Client: My target is an acetyltransferase from Pseudoalteromonas, possibly just one domain of it. What is the site like?

Consultant: It spans helices, strands and loops, mixing nonpolar and charged side chains. Every structure here is modeled, so each effect on binding is a prediction rather than a measurement.

Client: The target sequence is: MHVRPAKQKDLDTLSQICMASFDGALANTLPAAGRNTFKAIAAPAAIAARLAEDNQILVAEIAGQPVGMLELKAGRHIAMLFVTPAQQHQGVGKALINAAFELATEQSVTVSASLPSVGAYQKYGFELAGEVAESGGLIYQPMEASLP

My starting design, a 93-residue minibinder, is: MVEEVEEAVLRVLRKIRTSDDDDEVDEAAEELKRKALRLMEENGRSFRDRFYRIASRLYDMMMDEGNPRILRRMEKFFAMILAILEEEERRNQ

Predicted complex (target, then binder):
């Protein structure tokens, strides 16, 4: 398994990873508006725009095939973390998180975790950091990890 | 024109933050919607990509907005942008 920076050629594949993971794990847990919001955020053009900003997007590959992605905003906030359904529970998420921690520029890293993912983030060292909130039909639990 | 849509988006955002009158915000948003629907028929993929970028930026602004009045206005605008994208998708099945 290999973790690398995203490139322009990855955009369609990253969007597909995000949508497949969202549809498989999250869509049925959210208001219908949440899928429309997520589709807009995960669109290739939206990812491209964020890649051009102060964001680092990581790709996890297995045998040259992208299977996961993580977006680190401004060196301090995990904006996205998704792994294809077929490769979940194979350590891809942890590898992406560890790479993000190495890139972080602050004493802590935050995430707006989907409710089903809270347990996974706790295993990665995150703690609850505020109240559950909703925006655009996406429900999330703020969490934070202090770095050594 | 593409520039016409960008200017209309900026006008809506400015009124969201500065106007005392929700009707002014609504009027600016309706003007943008009319322009967007006209241009949608002429510009296909380029139009779609532009509005996805707009939606993504607006969502980021909403996540960071602490003023409830401004946030409510942004959420209404965001919903309209998503409706435009849904209509474009419907027409280009």
């Amino acid at each position: 398994m290999h973790v690398r920076p995203a490139k322009q050629k990855d955009l369609d594949t990253l969007s597909q990873i995000c949508m497949a993971s969202f549809d498989g794990a999250l869509a049925n847990t959210l208001p219908a508006a949440g899928r429309n919001t997520f589709k807009a955020i995960a669109a290739p053009a939206a990812i491209a725009a964020r890649l051009a900003e102060d964001n680092q997007i990581l790709v996890a590959e297995i045998a040259g095939q992208p299977v996961g992605m993580l977006e680190l905003k401004a060196g301090r906030h995990i904006a996205m973390l998704f792994v294809t359904p077929a490769q979940q529970h194979q350590g891809v998420g942890k590898a992406l998180i560890n790479a993000a921690f190495e890139l972080a520029t602050e004493q802590s890293v935050t995430v707006s975790a989907s409710l089903p993912s809270v347990g996974a983030y706790q295993k990665y060292g995150f703690e609850l950091a505020g109240e559950v909130a909703e925006s655009g039909g996406l429900i999330y639990q703020p969490m934070e990890a202090s770095l050594p | 024109m593409v520039e016409e849509v960008e200017e209309a988006v900026l006008r809506v955002l400015r009124k969201i933050r500065t106007s005392d009158d929700d009707d002014e915000v609504d009027e600016a948003a309706e003007e943008l919607k009319r322009k967007a629907l006209r241009l949608m028929e002429e510009n296909g993929r380029s139009f779609r990509d532009r509005f996805y970028r707009i939606a993504s930026r607006l969502y980021d602004m909403m996540m960071d907005e602490g003023n409830p009045r401004i946030l409510r206005r942004m959420e209404k605008f965001f919903a309209m942008i998503l409706a435009i994208l849904e209509e474009e998708e419907r027409r280009n099945q």

Round 1 makes the binder mutations Y52N and R53V. Y52 rests on target A40 and A43, and R53 on target A45 and A49. What happens?

Consultant: The design is predicted to bind more tightly and becomes the running best. N52 keeps only A43, while V53 keeps both alanines, which plausibly suit a small nonpolar neighbor. Binder R57 gains a salt bridge to target E53 and binder L82 reaches target T37, though binder Y59 loses its hydrogen bond to the backbone of target S135. Neither mutation can be credited alone.

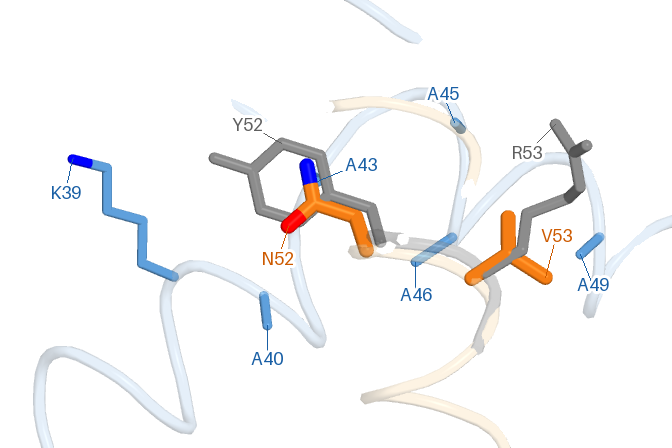
Y52N and R53V near target A40, A43, A45 and A49, with old side chains gray, new ones orange and target residues blue. Throughout, dashed lines are the polar contacts of just the one model drawn; a bond that most other predictions lack is treated as absent in the text.

Client: Round 2 tries D60S and N67D. D60 grazes target R50 and K73; N67, in a loop, has no stable contact.

Consultant: Predicted affinity is essentially unchanged, so neither is kept. S60 hydrogen-bonds to K73 without evident benefit, and D67 makes no lasting contact.

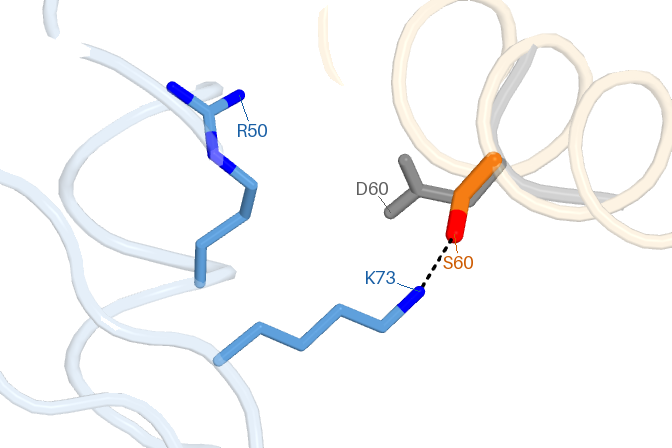
D60S beside target R50 and K73.

Client: Round 3 pairs D49M with Y59S, both in helix 3. D49 lies against target A45, and Y59 against target T37, I41, S135 and L138.

Consultant: Predicted affinity decreases sharply, and the binder adopts a different pose. M49 loses A45, and S59 only brushes target I41 and R50. Serine probably cannot fill the space the ring occupied.

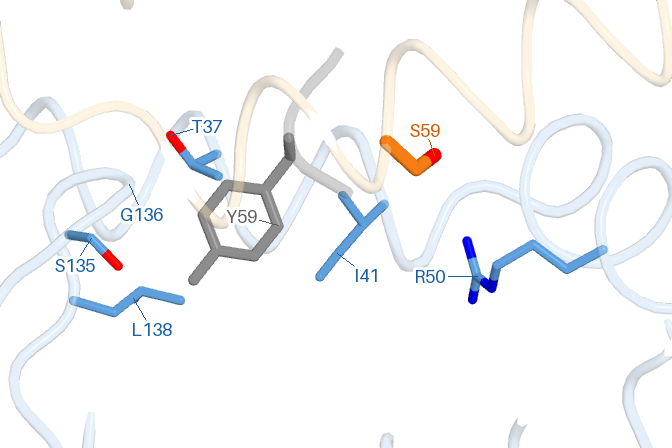
Y59S among target T37, I41, R50, S135 and L138.

Client: Round 4 changes the same residues, with those same contacts, through D49V and Y59M.

Consultant: This variant is predicted to bind much more weakly, in a shifted pose. V49 holds A45 and M59 holds I41, S135 and L138, but T37 is lost. Binder D60 gains a salt bridge to target K73. Flexible methionine may be a poor substitute for a flat ring.

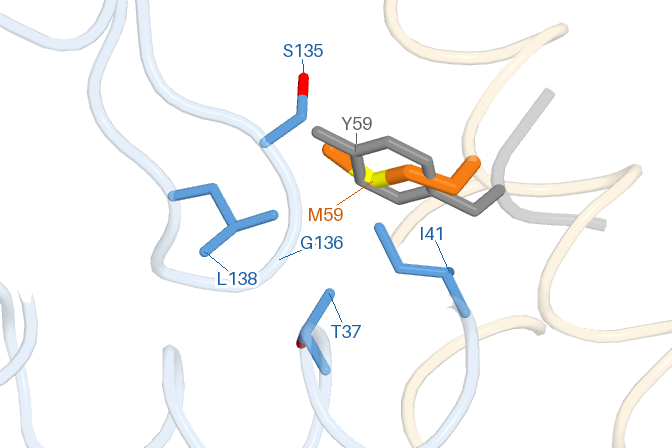
Y59M with target T37, I41, S135 and L138.

Client: What about M62I and E89K in round 5? M62 skims target S135 and G136, and E89 forms a salt bridge with target K39.

Consultant: Predicted affinity decreases. I62 only skims S135, while K89 puts a positive charge near K39, and binder E86 loses its hydrogen bond to target N36. Repulsion is the likely cost.

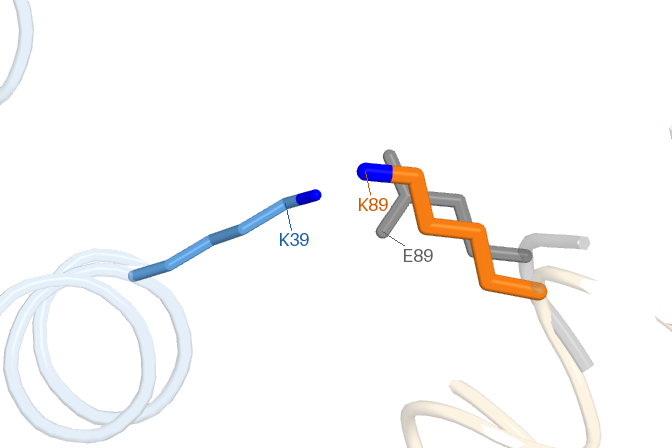
E89K next to target K39.

Client: Round 6 brings F78L and I81V in helix 4. F78 sits on target T37; I81 has no persistent contact.

Consultant: The pair is predicted to bind more tightly and joins the running best. L78 just brushes T37 and target G136, and V81 stays uninvolved. Binder E75 gains a hydrogen bond to the G136 backbone, so the smaller side chains may let the helix settle differently.

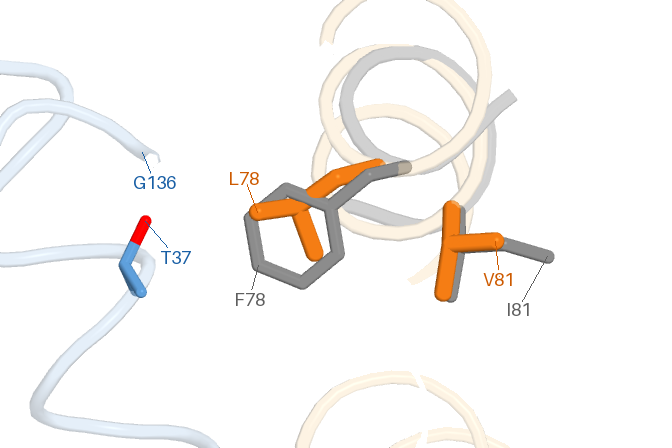
F78L and I81V near target T37 and G136.

Client: Round 7 is Y59F with M62L. Y59 still meets target T37, I41, S135 and L138, and M62 now leans on S135.

Consultant: Predicted affinity holds about level, and the running best stands. F59 retains the tyrosine's partners, suggesting that the hydroxyl is dispensable. L62 only grazes target G136.

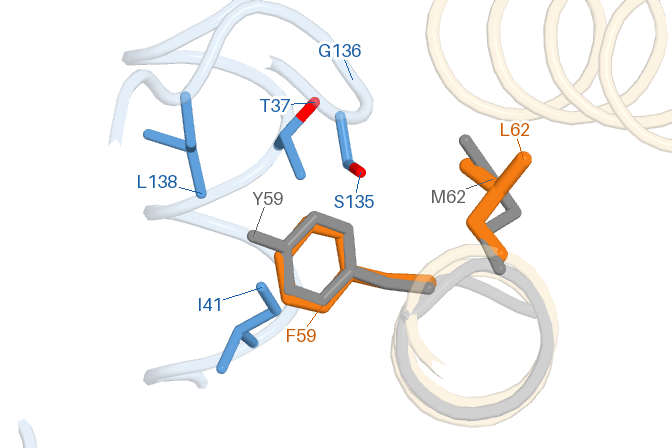
Y59F and M62L with target T37, I41, S135, G136 and L138.

Client: Round 8 combines D60A and E75V. D60 lightly touches target R50 and K73; E75 lies on target S135 and bonds to the G136 backbone.

Consultant: The design is predicted to bind more weakly. A60 still grazes K73, but V75 loses both partners. Valine's side chain cannot hydrogen-bond, which probably contributes.

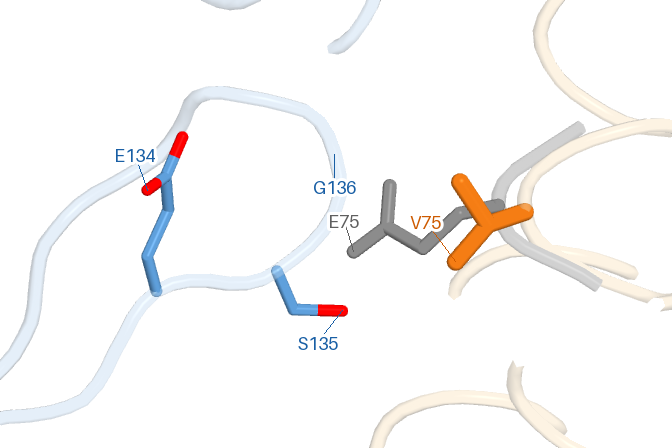
E75V near target E134, S135 and G136.

Client: And D49S with L82Q in round 9? D49 contacts target A45, and L82 covers target N36 and T37.

Consultant: Predicted affinity decreases. S49 scarcely reaches A45, while Q82 stays on N36 and hydrogen-bonds to T37. That bond may not repay the lost nonpolar packing, since polar groups must shed water to pair.

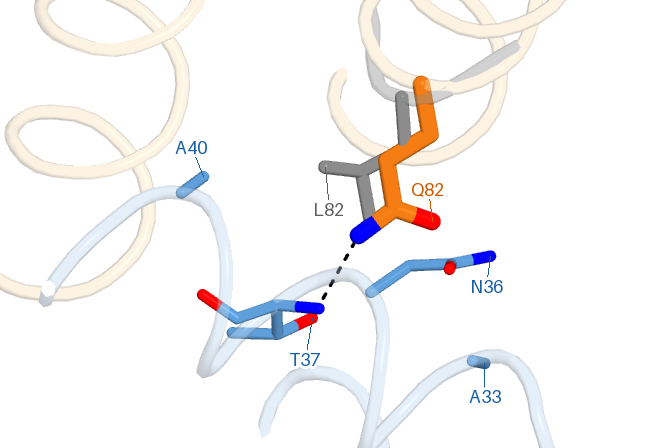
L82Q beside target A33, N36, T37 and A40.

Client: Round 10 makes V2L in helix 1 and D21T in a loop. Neither original residue has a steady hold on the target.

Consultant: Predicted affinity increases, and both enter the running best. Neither new residue engages the target, so the contacts don't explain the gain.

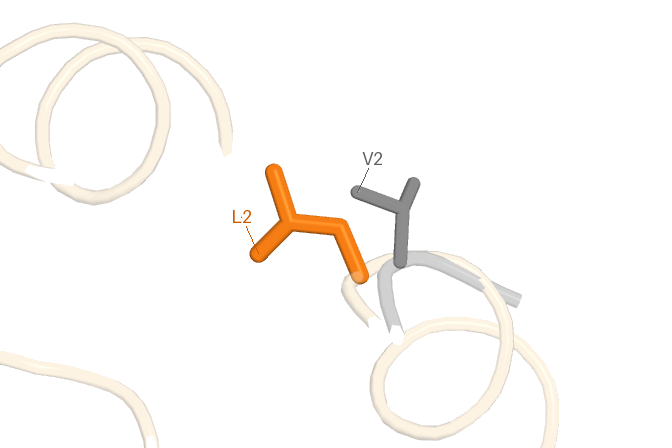
V2L, with no target residue near enough to draw.

Client: Round 11 tries R57N and Y59I. R57 pairs with target E53, and Y59 nestles against target T37, I41, S135 and L138.

Consultant: It is predicted to bind far more weakly. No reliable pose emerges, so the new contacts are unknown. Removing the charge and the ring together may leave helix 3 poorly anchored.

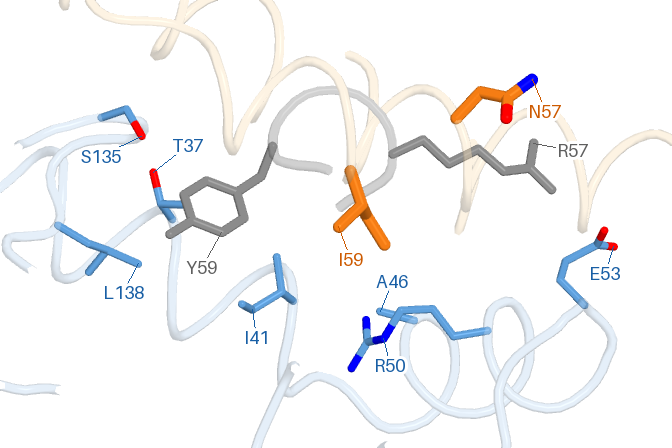
R57N and Y59I with target T37, I41, E53, S135 and L138.

Client: Round 12 has S46A and Y59F. S46 lacks a stable contact, and Y59 has its usual partners.

Consultant: Predicted affinity barely moves, so neither carries forward. Binder A46 stays uninvolved, and F59 preserves the ring's packing, which seems sufficient.

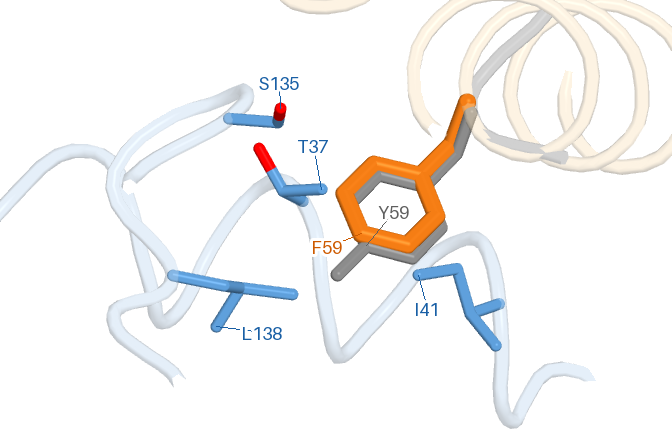
Y59F against target T37, I41, S135 and L138.

Client: Round 13 uses R57T and Y59L, replacing the bridge to target E53 and the ring on target T37, I41, S135 and L138.

Consultant: Predicted affinity decreases steeply, with no trustworthy pose. Leucine's nonpolar bulk may not replace a ring, but the missing arginine could also be responsible.

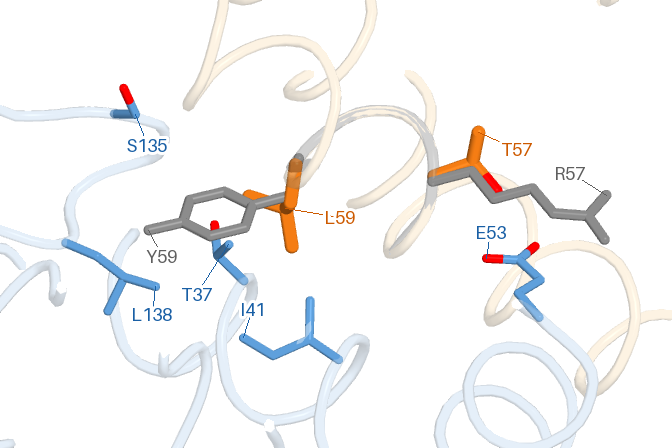
R57T and Y59L laid onto the earlier design's pose, with target T37, I41, E53, S135 and L138.

Client: Round 14 shortens glutamates with E75D and E89D. E75 meets target S135 and G136, and E89 pairs with target K39.

Consultant: The variant is predicted to bind more weakly. D89 keeps the salt bridge and D75 the backbone hydrogen bond, but packing on S135 disappears. Reach appears to matter as well as charge.

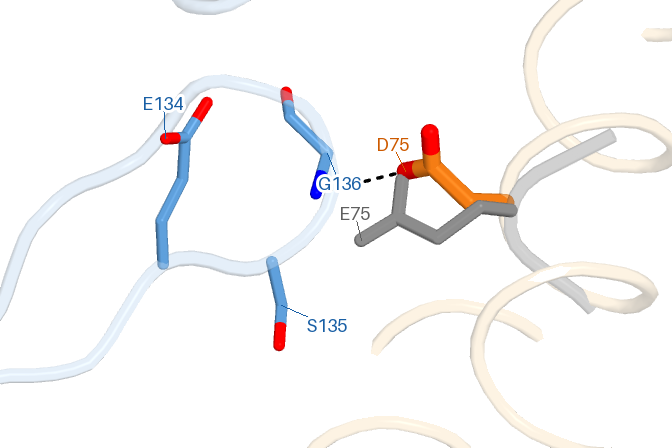
E75D near target E134, S135 and G136.

Client: Round 15 joins V5I to Y59F. V5 has no regular target contact, and Y59 sits as before.

Consultant: Predicted affinity stays about the same, leaving the running best in place. I5 makes no stable contact, and F59 again matches the tyrosine's packing.

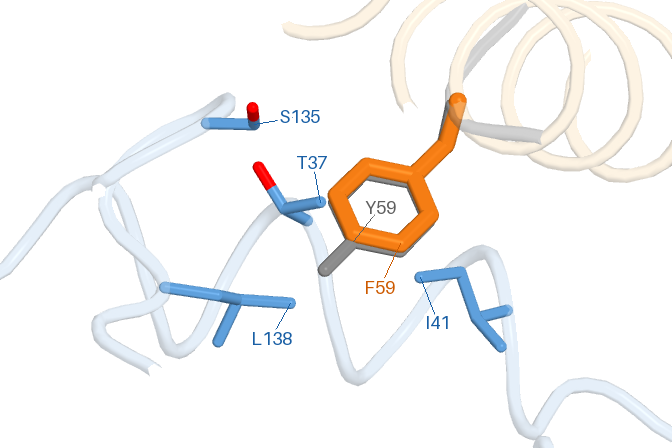
Y59F amid target T37, I41, S135 and L138.

Client: Round 16 is R57A with L82F. R57 bridges to target E53, and L82 rests on target N36 and T37.

Consultant: This design is predicted to bind much more weakly. A57 loses E53. F82 keeps both partners, but binder E86 no longer bonds to N36. The lost bridge, crowding by the ring, or both could explain it.

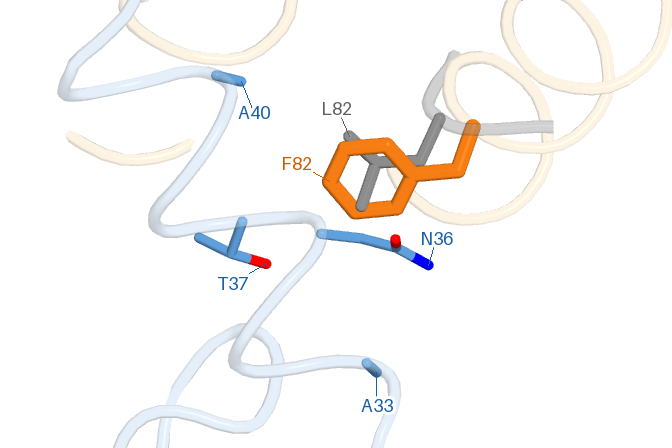
L82F with target A33, N36, T37 and A40.

Client: Round 17 pairs L82F with E86R. L82 lies on target N36 and T37, and E86 hydrogen-bonds to N36.

Consultant: Predicted affinity decreases greatly. F82 retains its partners, but R86 finds none, and binder E75 loses its bond to target G136, although binder D60 gains a bridge to target K73. Both L82F designs lose the bond to N36, which may matter, but neither isolates the mutation.

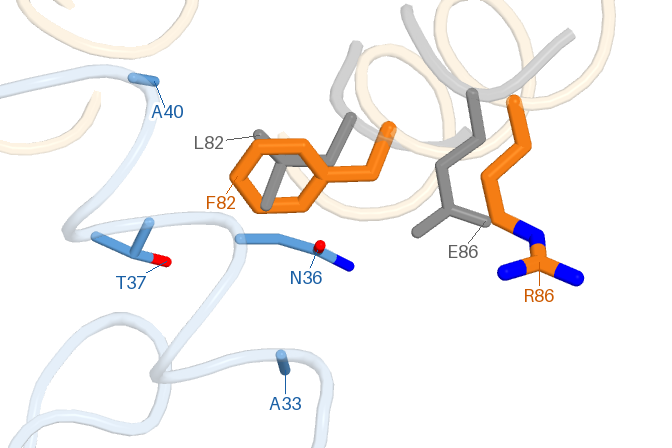
L82F and E86R near target A33, N36, T37 and A40.

Client: Round 18 makes M62T and E75S. Both original residues lean on target S135, and E75 also bonds to target G136.

Consultant: The result is predicted to bind more weakly. T62 hydrogen-bonds to S135, but S75 loses both contacts, probably because it is too short.

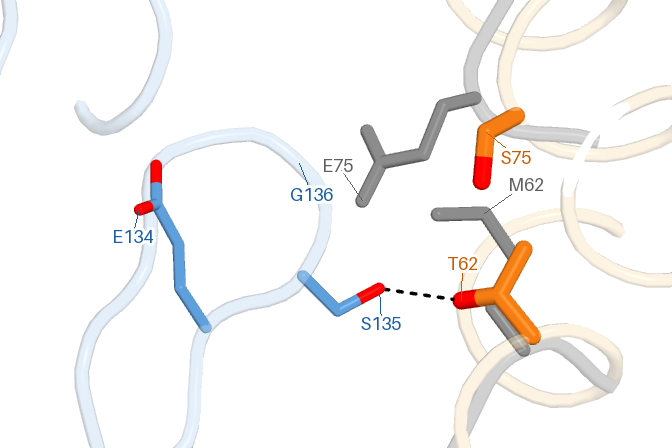
M62T and E75S beside target E134, S135 and G136.

Client: Which design is best overall?

Consultant: The one from round 10, carrying V2L, D21T, Y52N, R53V, F78L and I81V. It is predicted to bind much more tightly than the start, with a confidently modeled interface.

Its sequence is: MLEEVEEAVLRVLRKIRTSDTDDEVDEAAEELKRKALRLMEENGRSFRDRFNVIASRLYDMMMDEGNPRILRRMEKFLAMVLAILEEEERRNQ

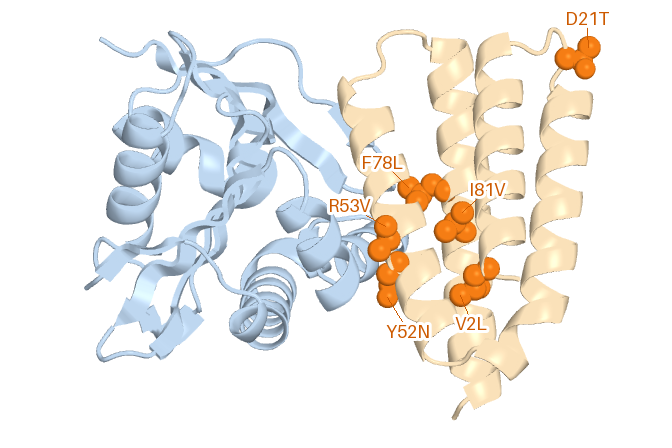
The whole final complex, with the target pale blue, the binder pale orange and side chains that differ from the start as orange spheres.

Client: So what does this target want from a binder?

Consultant: On binder helix 3, the predictions favor an aromatic ring at 59, tyrosine or phenylalanine, against target T37, I41, S135 and L138, and arginine at 57 opposite target E53. Compact N52 and V53 suit the target's alanine patch, alongside D49. Binder S56, M62, M63 and D64 meet target R50, S135, Y140 and K73, respectively.

On helix 4, they favor glutamate at 75 for target S135 and G136, leucine at 82 for N36 and T37, and glutamates at 86 and 89 for N36 and K39.

They disfavor nonaromatic residues at 59, losing R57, shortening E75, phenylalanine or glutamine at 82, and positive charge at 86 or 89. Because mutations come in pairs, each single-position preference remains an inference.